The target is an anti-sigma factor antagonist.

Target sequence: MTEMKDFPEVNGWTVVPLSGDLDDFAATEVRRLLHFLVDGGAVRLVVDLAAVGFIDSTGLNVLLGAARRARDGNGALRLAGAGPRVRDLIDLTGVAALLPLYPDTAAACV

Starting minibinder sequence: SNANKGAEYFTPEETDELLKTLSEKLEKVRERYEESAKKDGPSKELAFLIKVLEDLIENYENQ

Predicted structure:
Amino acid sequence: MTEMKDFPEVNGWTVVPLSGDLDDFAATEVRRLLHFLVDGGAVRLVVDLAAVGFIDSTGLNVLLGAARRARDGNGALRLAGAGPRVRDLIDLTGVAALLPLYPDTAAACV
Amino acid sequence: SNANKGAEYFTPEETDELLKTLSEKLEKVRERYEESAKKDGPSKELAFLIKVLEDLIENYENQ
């Protein structure tokens, strides 16, 4: 509890910054991290996408699965700070209703 | 637990709505891809979006 993977908490939301591509290569680690947080009681999550340049279907499935898991724990998963490409993907696939997207973490944590 | 491939993540009603939305968007993107291919050659961006939509649909049809 005193060291690594300390994520900031803002207004009861645990902010999880990701970076790089959220794809097949990152999926296992990111899924494990988000499930670990939710299973440990951090059921109100904000995934900060500001440093994520690319997401594919595997990455979207990781986020959707984590959102479901947080909801089962009476929490929620929100997305923040997506760049135009990632925002367009979320909008054009129609998953925004299940993965609410905010302009930045400040907006997502209210 | 259905320990498998596609995450069951929402109620059956929400899943049906998602699949309907994904299918409608896939149809529109395929039309745009074909139109783009005639004018400017195949669009890599539209091809990628088609792949993402197909993968999501497959995932949730198989839960």

None of these binders has been made or tested, so all structures and binding effects are computed predictions.

## Trial 1: E14Q

E14Q is predicted to be deleterious relative to the reference, the best design so far, which here is the starting sequence. Glu14, in the binder's second helix, forms a salt bridge with target Arg71. Glutamine is similar in size but uncharged, and it finds no lasting partner, suggesting that the negative charge matters. The reference keeps Glu14.

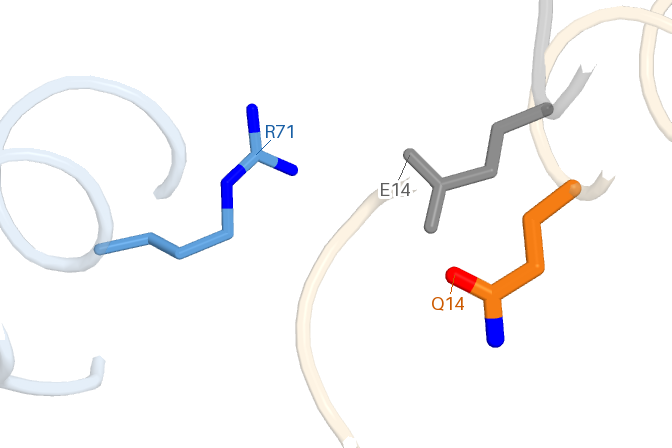
E14Q beside target Arg71, with the old side chain gray, the new one orange and the target blue. These views use one predicted model apiece and draw its polar contacts as dashes; the text goes by what most predictions agree on, which may be fewer bonds.

## Trial 2: F10M and N59D

Together, F10M and N59D are predicted to be neutral, and neither is kept. The binder's loop residue Phe10 lies against target Leu98, whereas methionine leans on target Arg68 instead. In helix 3, aspartate preserves the hydrogen bond that Asn59 makes to target Asn61, as its similar shape allows.

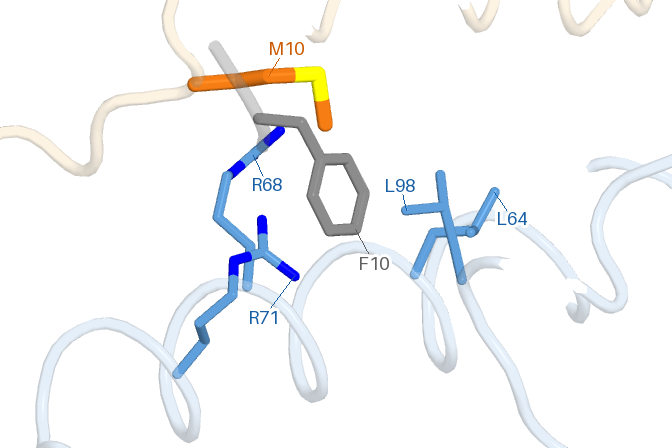
F10M with target Leu64, Arg68, Arg71 and Leu98.

## Trial 3: E8F, F10I, L18S and Y60F

With E8F, F10I, L18S and Y60F, predicted binding is much weaker, so the reference stands. In the reference, the Glu8 backbone hydrogen-bonds to target Arg68, Phe10 and Leu18 meet target Leu98, and Tyr60 rests on target Leu64. The variant cannot be placed reliably on the target. Shrinking both partners of Leu98 may cost hydrophobic contact, but no single substitution can be blamed.

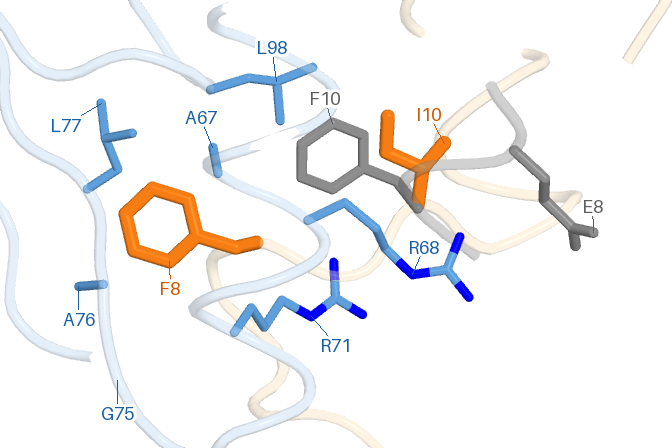
E8F and F10I, with the variant laid onto the earlier pose, near target Arg68, Arg71 and Leu98.

## Trial 4: Y60R

Y60R is predicted to diminish binding and is dropped. This helix 3 position trades its contact with target Leu64 for a hydrogen bond to target Asn61, against which binder Asn59 also settles. One possible cost is the positive charge introduced near target Arg68. A new hydrogen bond does not by itself guarantee a gain.

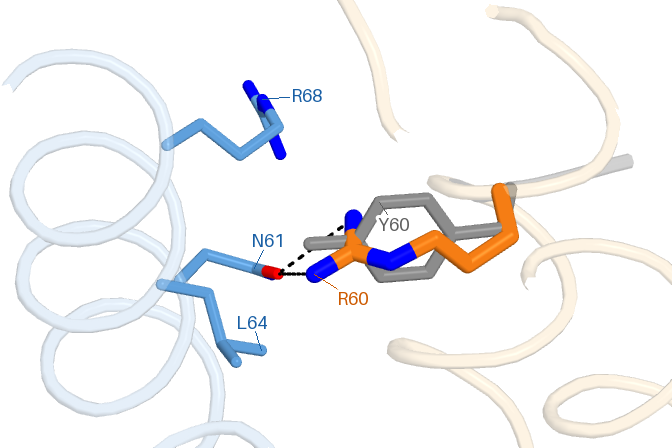
Y60R with target Asn61, Leu64 and Arg68.

## Trial 5: E14L and L56V

Combining E14L and L56V sharply decreases predicted affinity, and both are discarded. The variant has no dependable binding orientation, so only the old contacts offer clues. Leucine cannot reproduce Glu14's salt bridge to target Arg71. Valine, shorter and less suited to a helix, may also fail to reach target Leu60 and Thr93 as binder Leu56 does.

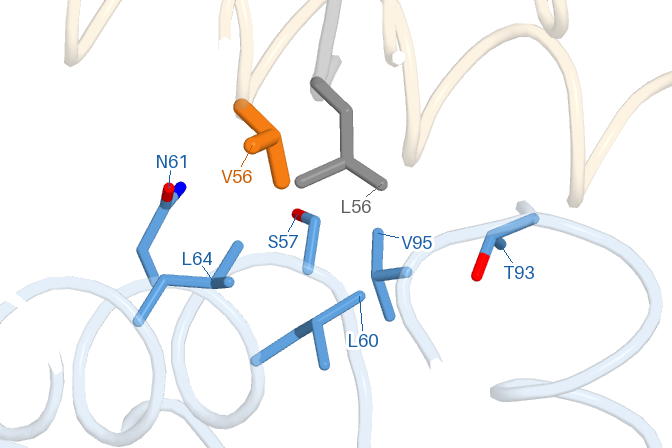
L56V among target Ser57, Leu60, Asn61, Leu64, Thr93 and Val95.

## Trial 6: L53M and N59V

L53M and N59V, both in helix 3, leave predicted binding about the same, and the reference is unchanged. Methionine maintains Leu53's contact with target Thr93. Valine loses the hydrogen bond to target Asn61 and only grazes it. New contacts, from binder Phe10 to target Leu64 and from binder Val52 to target Asp56, may compensate.

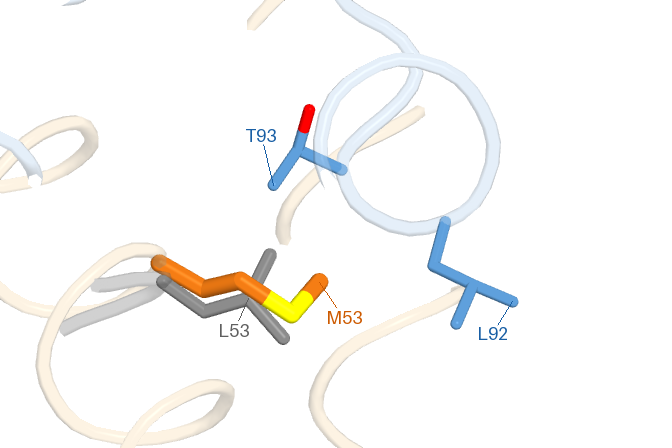
L53M beside target Leu92 and Thr93.

## Trial 7: E8A and K25Q

The pair E8A and K25Q is predicted to be neutral and is not adopted. In helix 1, position 8 exchanges its backbone hydrogen bond to target Arg68 for contact with target Leu64. In helix 2, Lys25 only skims the target from Asp91 to Gly94, while glutamine sits against target Leu92. Both effects could be small, or they could cancel.

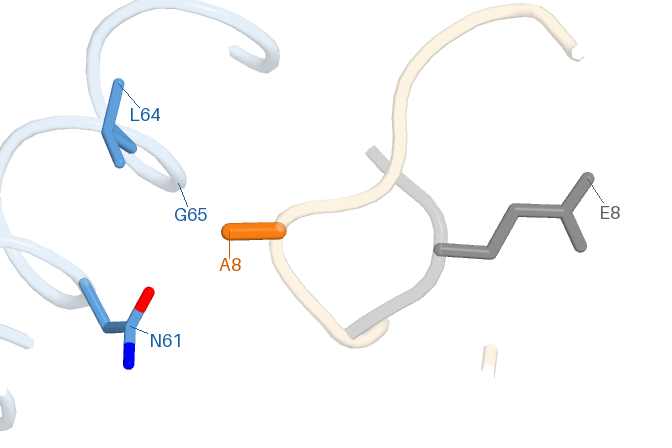
E8A, with the old binder laid onto the new pose, near target Asn61, Leu64 and Gly65.

## Trial 8: F48M and D55T

F48M with D55T is predicted to be strongly deleterious, so neither stays. In the reference's helix 3, Phe48 lies against target Phe54 and Asp56, and Asp55 hydrogen-bonds to target Ser57. The variant's placement is too uncertain to assign contacts. Losing the aromatic ring, the hydrogen bond or both could be responsible.

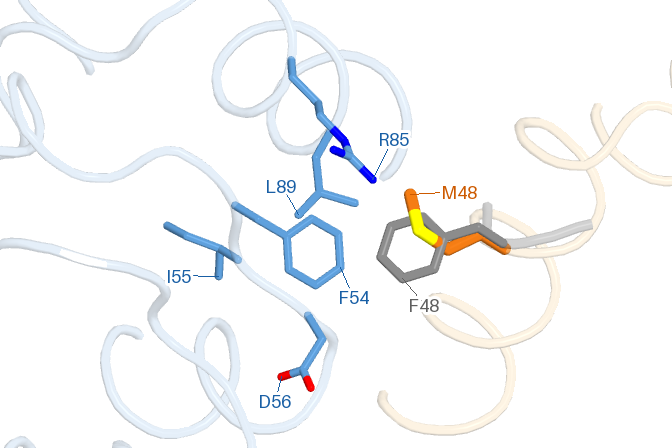
F48M with target Phe54, Ile55, Asp56, Arg85 and Leu89.

## Trial 9: K25Q

On its own, K25Q is predicted to boost binding, and it enters the reference. Glutamine nestles against target Thr93 and Gly94, which lysine only brushes, although binder Leu56 loses contact with target Leu60. A neutral amide may fit the end of this target helix better than a long, charged side chain. In hindsight, E8A probably offsets this benefit in trial 7.

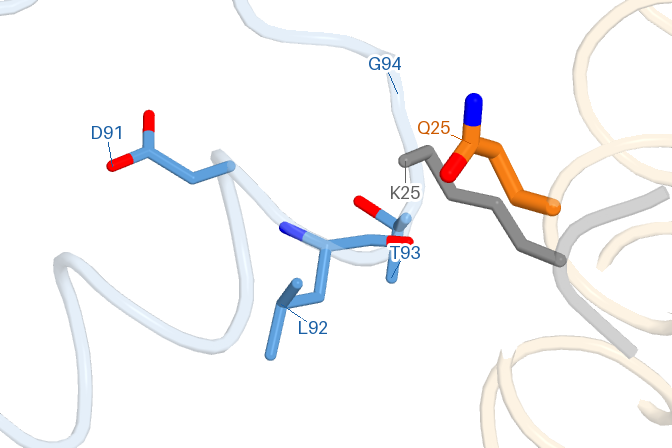
K25Q alongside target Asp91, Leu92, Thr93 and Gly94.

## Trial 10: Y9E and Q25T

After Y9E and Q25T, predicted binding is far weaker, and the pair is rejected. Binder Tyr9's backbone hydrogen bond to target Arg68 disappears, and glutamate scarcely reaches target Arg71. Threonine, perhaps too short, gives up target Thr93 and Gly94 for a glancing touch on Leu92. Elsewhere, binder Glu14 loses a salt bridge to target Arg68 and binder Thr21 leaves target Gly94. Added contacts along helix 3 evidently do not make up the difference.

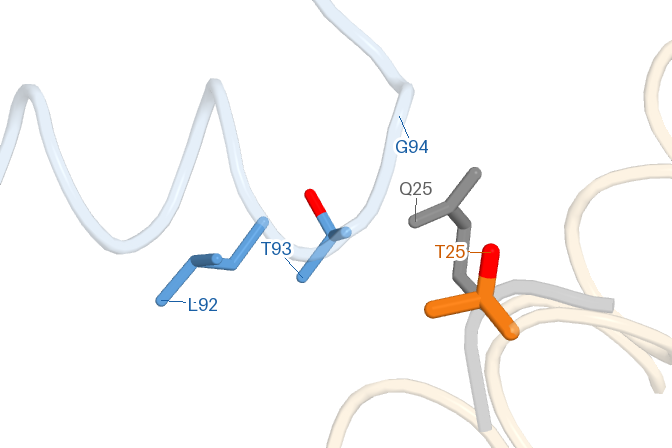
Q25T near target Leu92, Thr93 and Gly94.

## Trial 11: L49I and Y60M

With L49I and Y60M, predicted affinity increases, and both are carried forward. Binder Ile49 keeps leucine's contact with target Leu92 but not with Leu89. Binder Met60 retains neither tyrosine's hydrogen bond to target Asn61 nor its contact with Leu64. Binder Asn59 gains contact with target Asn61, while binder Phe10 leaves target Leu98. These changes are mostly losses and do not explain the result.

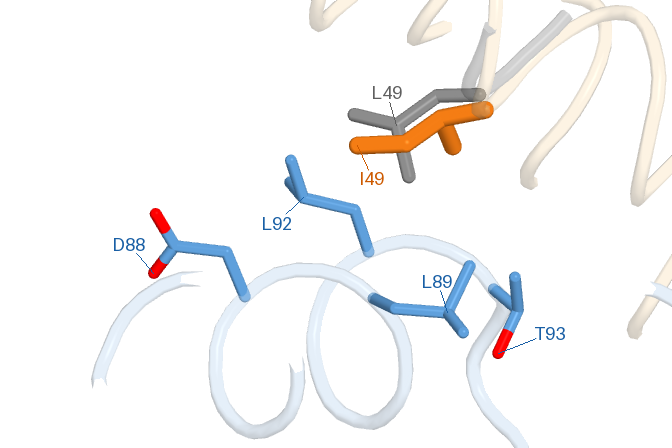
L49I with target Asp88, Leu89, Leu92 and Thr93.

## Trial 12: N2E, G6A, N59D and M60W

The combination of N2E, G6A, N59D and M60W is predicted to be beneficial and becomes the reference. In helix 1, Asn2 and Gly6 have no stable partners. Glu2 now forms a salt bridge with target Arg31 and lies against target Ala27, Thr58 and Val62, while Ala6 lightly touches target Asn61 and Gly65. In helix 3, Asp59 and Trp60 both hydrogen-bond to target Asn61.

These gains appear to outweigh several costs: binder Lys5 approaches the like-charged target Arg31, and binder Phe10, Leu18 and Asp55 lose interactions with target Leu64, Leu98 and Ser57, respectively. The credit belongs to the whole set.

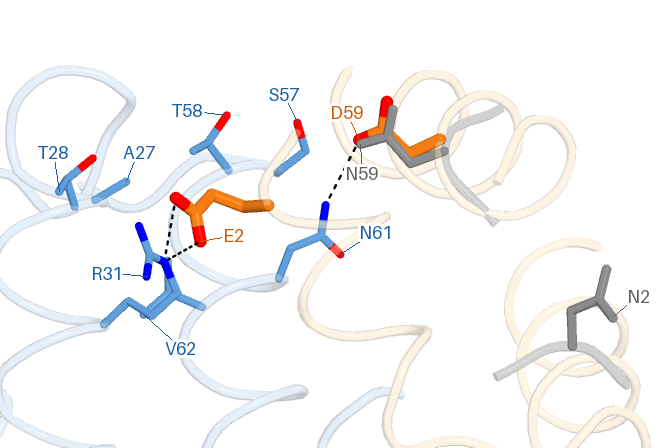
N2E and N59D, with the old binder laid onto the new pose, near target Ala27, Arg31, Thr58, Asn61 and Val62.

## Trial 13: L56I

L56I is predicted to diminish binding greatly, so leucine stays. Both isomers contact target Ser57 and Leu60, leaving no obvious local explanation. Farther away, binder Tyr9, Phe10 and Thr21 lose packing against target Arg68, Leu98 and Gly94, respectively, although binder Gln25 picks up Gly94. Isoleucine branches next to the backbone, like the valine in trial 5, and that shape may shift how the whole binder sits.

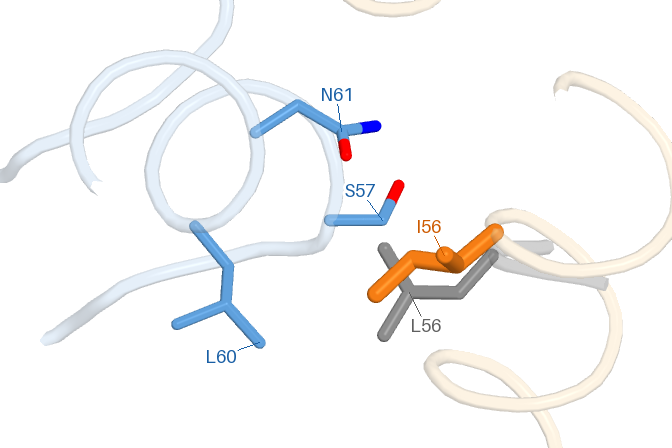
L56I with target Ser57, Leu60 and Asn61.

## Trial 14: E8K and T15I

E8K and T15I make predicted binding stronger, and both join the reference. Neither position holds a steady contact with the target before or after, so the effect is presumably indirect. Binder Glu2 gains packing against target Arg31, and binder Phe10 regains target Leu64. The backbone hydrogen bond of binder Tyr9 moves from target Arg68 to Arg71.

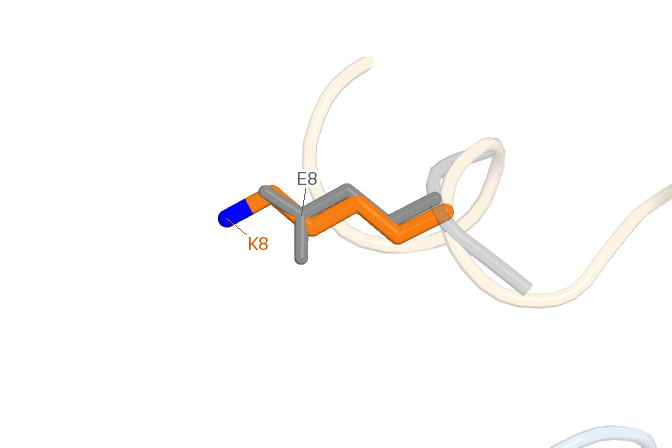
E8K, with no target residue close enough to be drawn.

## Trial 15: Y9W, L18M, L22I and L53F

Introducing Y9W, L18M, L22I and L53F decreases predicted affinity steeply, and none is kept. Binder Tyr9 lies against target His35, Arg68 and Arg69; tryptophan exchanges Arg69 for Gly65 and returns the backbone hydrogen bond to Arg68. Met18 engages target Leu98 more fully, Ile22 remains marginal near target Thr93, and Phe53 adds target Leu92 to its Thr93 contact.

Binder Asn4 gains hydrogen bonds to target Thr28 and Arg31, but binder Glu2 loses its Arg31 salt bridge. The bulkier side chains may displace helix 1, though their effects cannot be separated.

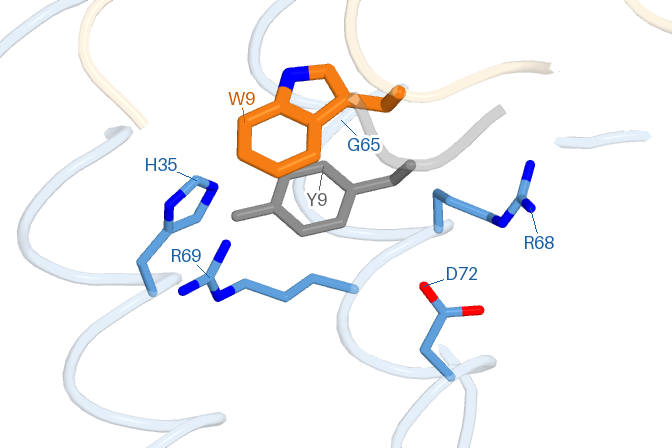
Y9W among target His35, Gly65, Arg68, Arg69 and Asp72.

## Trial 16: E2K and Y9H

E2K and Y9H are jointly predicted to be highly deleterious, and the reference holds. Binder Lys2 keeps none of glutamate's contacts, plausibly because target Arg31 repels it, and binder Lys5 also leaves that arginine. Binder His9 retains only target Arg68. New contacts from binder Leu18 and Trp60 to target Leu98 and Leu64, respectively, do not appear to compensate.

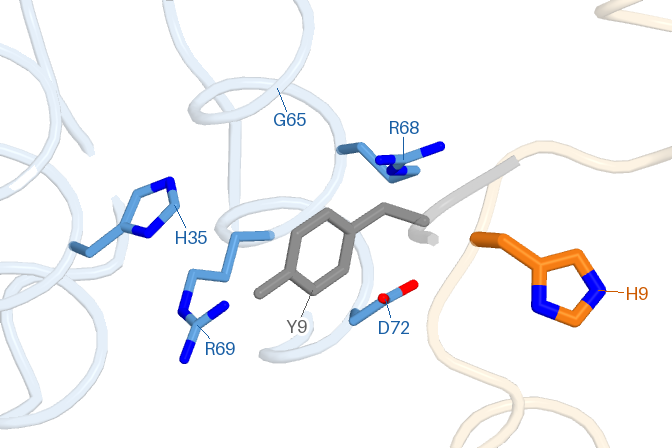
Y9H with target His35, Gly65, Arg68, Arg69 and Asp72.

## The resulting design

The best design is the reference from trial 14, with much stronger predicted binding than the start. It carries N2E, G6A, E8K, T15I, K25Q, L49I, N59D and Y60W.

Final sequence: SEANKAAKYFTPEEIDELLKTLSEQLEKVRERYEESAKKDGPSKELAFIIKVLEDLIEDWENQ

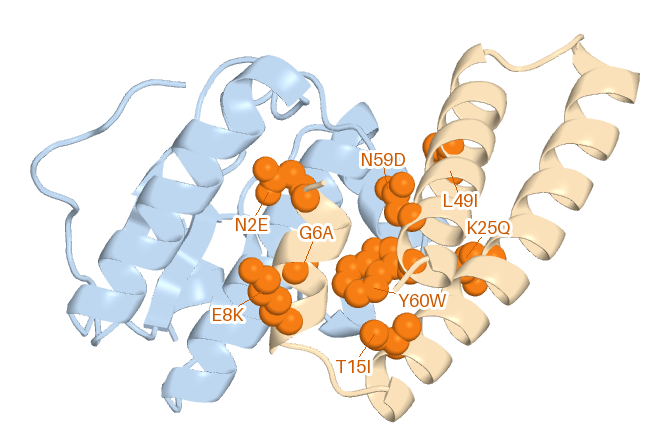
The final complex, with the target pale blue, the binder pale orange and side chains that differ from the start as orange spheres.

## What this target wants from a binder

The predictions favor a hydrophobic face on binder helix 3. Aromatic Phe48 meets target Phe54, while aliphatic Ile49, Val52, Leu53 and Leu56 cover target Ser57, Leu60, Leu89, Leu92 and Thr93. Hydrogen-bonding side chains border this patch: binder Asp59 and Trp60 address target Asn61, and binder Gln25 reaches the backbone of target Leu92. K25Q is the only substitution predicted to help in isolation.

Around that core, the predictions favor acidic side chains facing arginines, with binder Glu2, Glu14 and Glu45 paired to target Arg31, Arg71 and Arg85, although position 45 is never varied. Aromatic residues also contribute: binder Tyr9 sits against target His35, Arg68 and Arg69, and binder Phe10 against target Leu64, Arg68 and Leu98.

Single substitutions in the binder argue against removing the charge at position 14, placing arginine at 60, or branching next to the backbone at 56. Combined substitutions argue, less conclusively, against reversing the charge at position 2, shortening Gln25, or replacing Tyr9 or Phe48.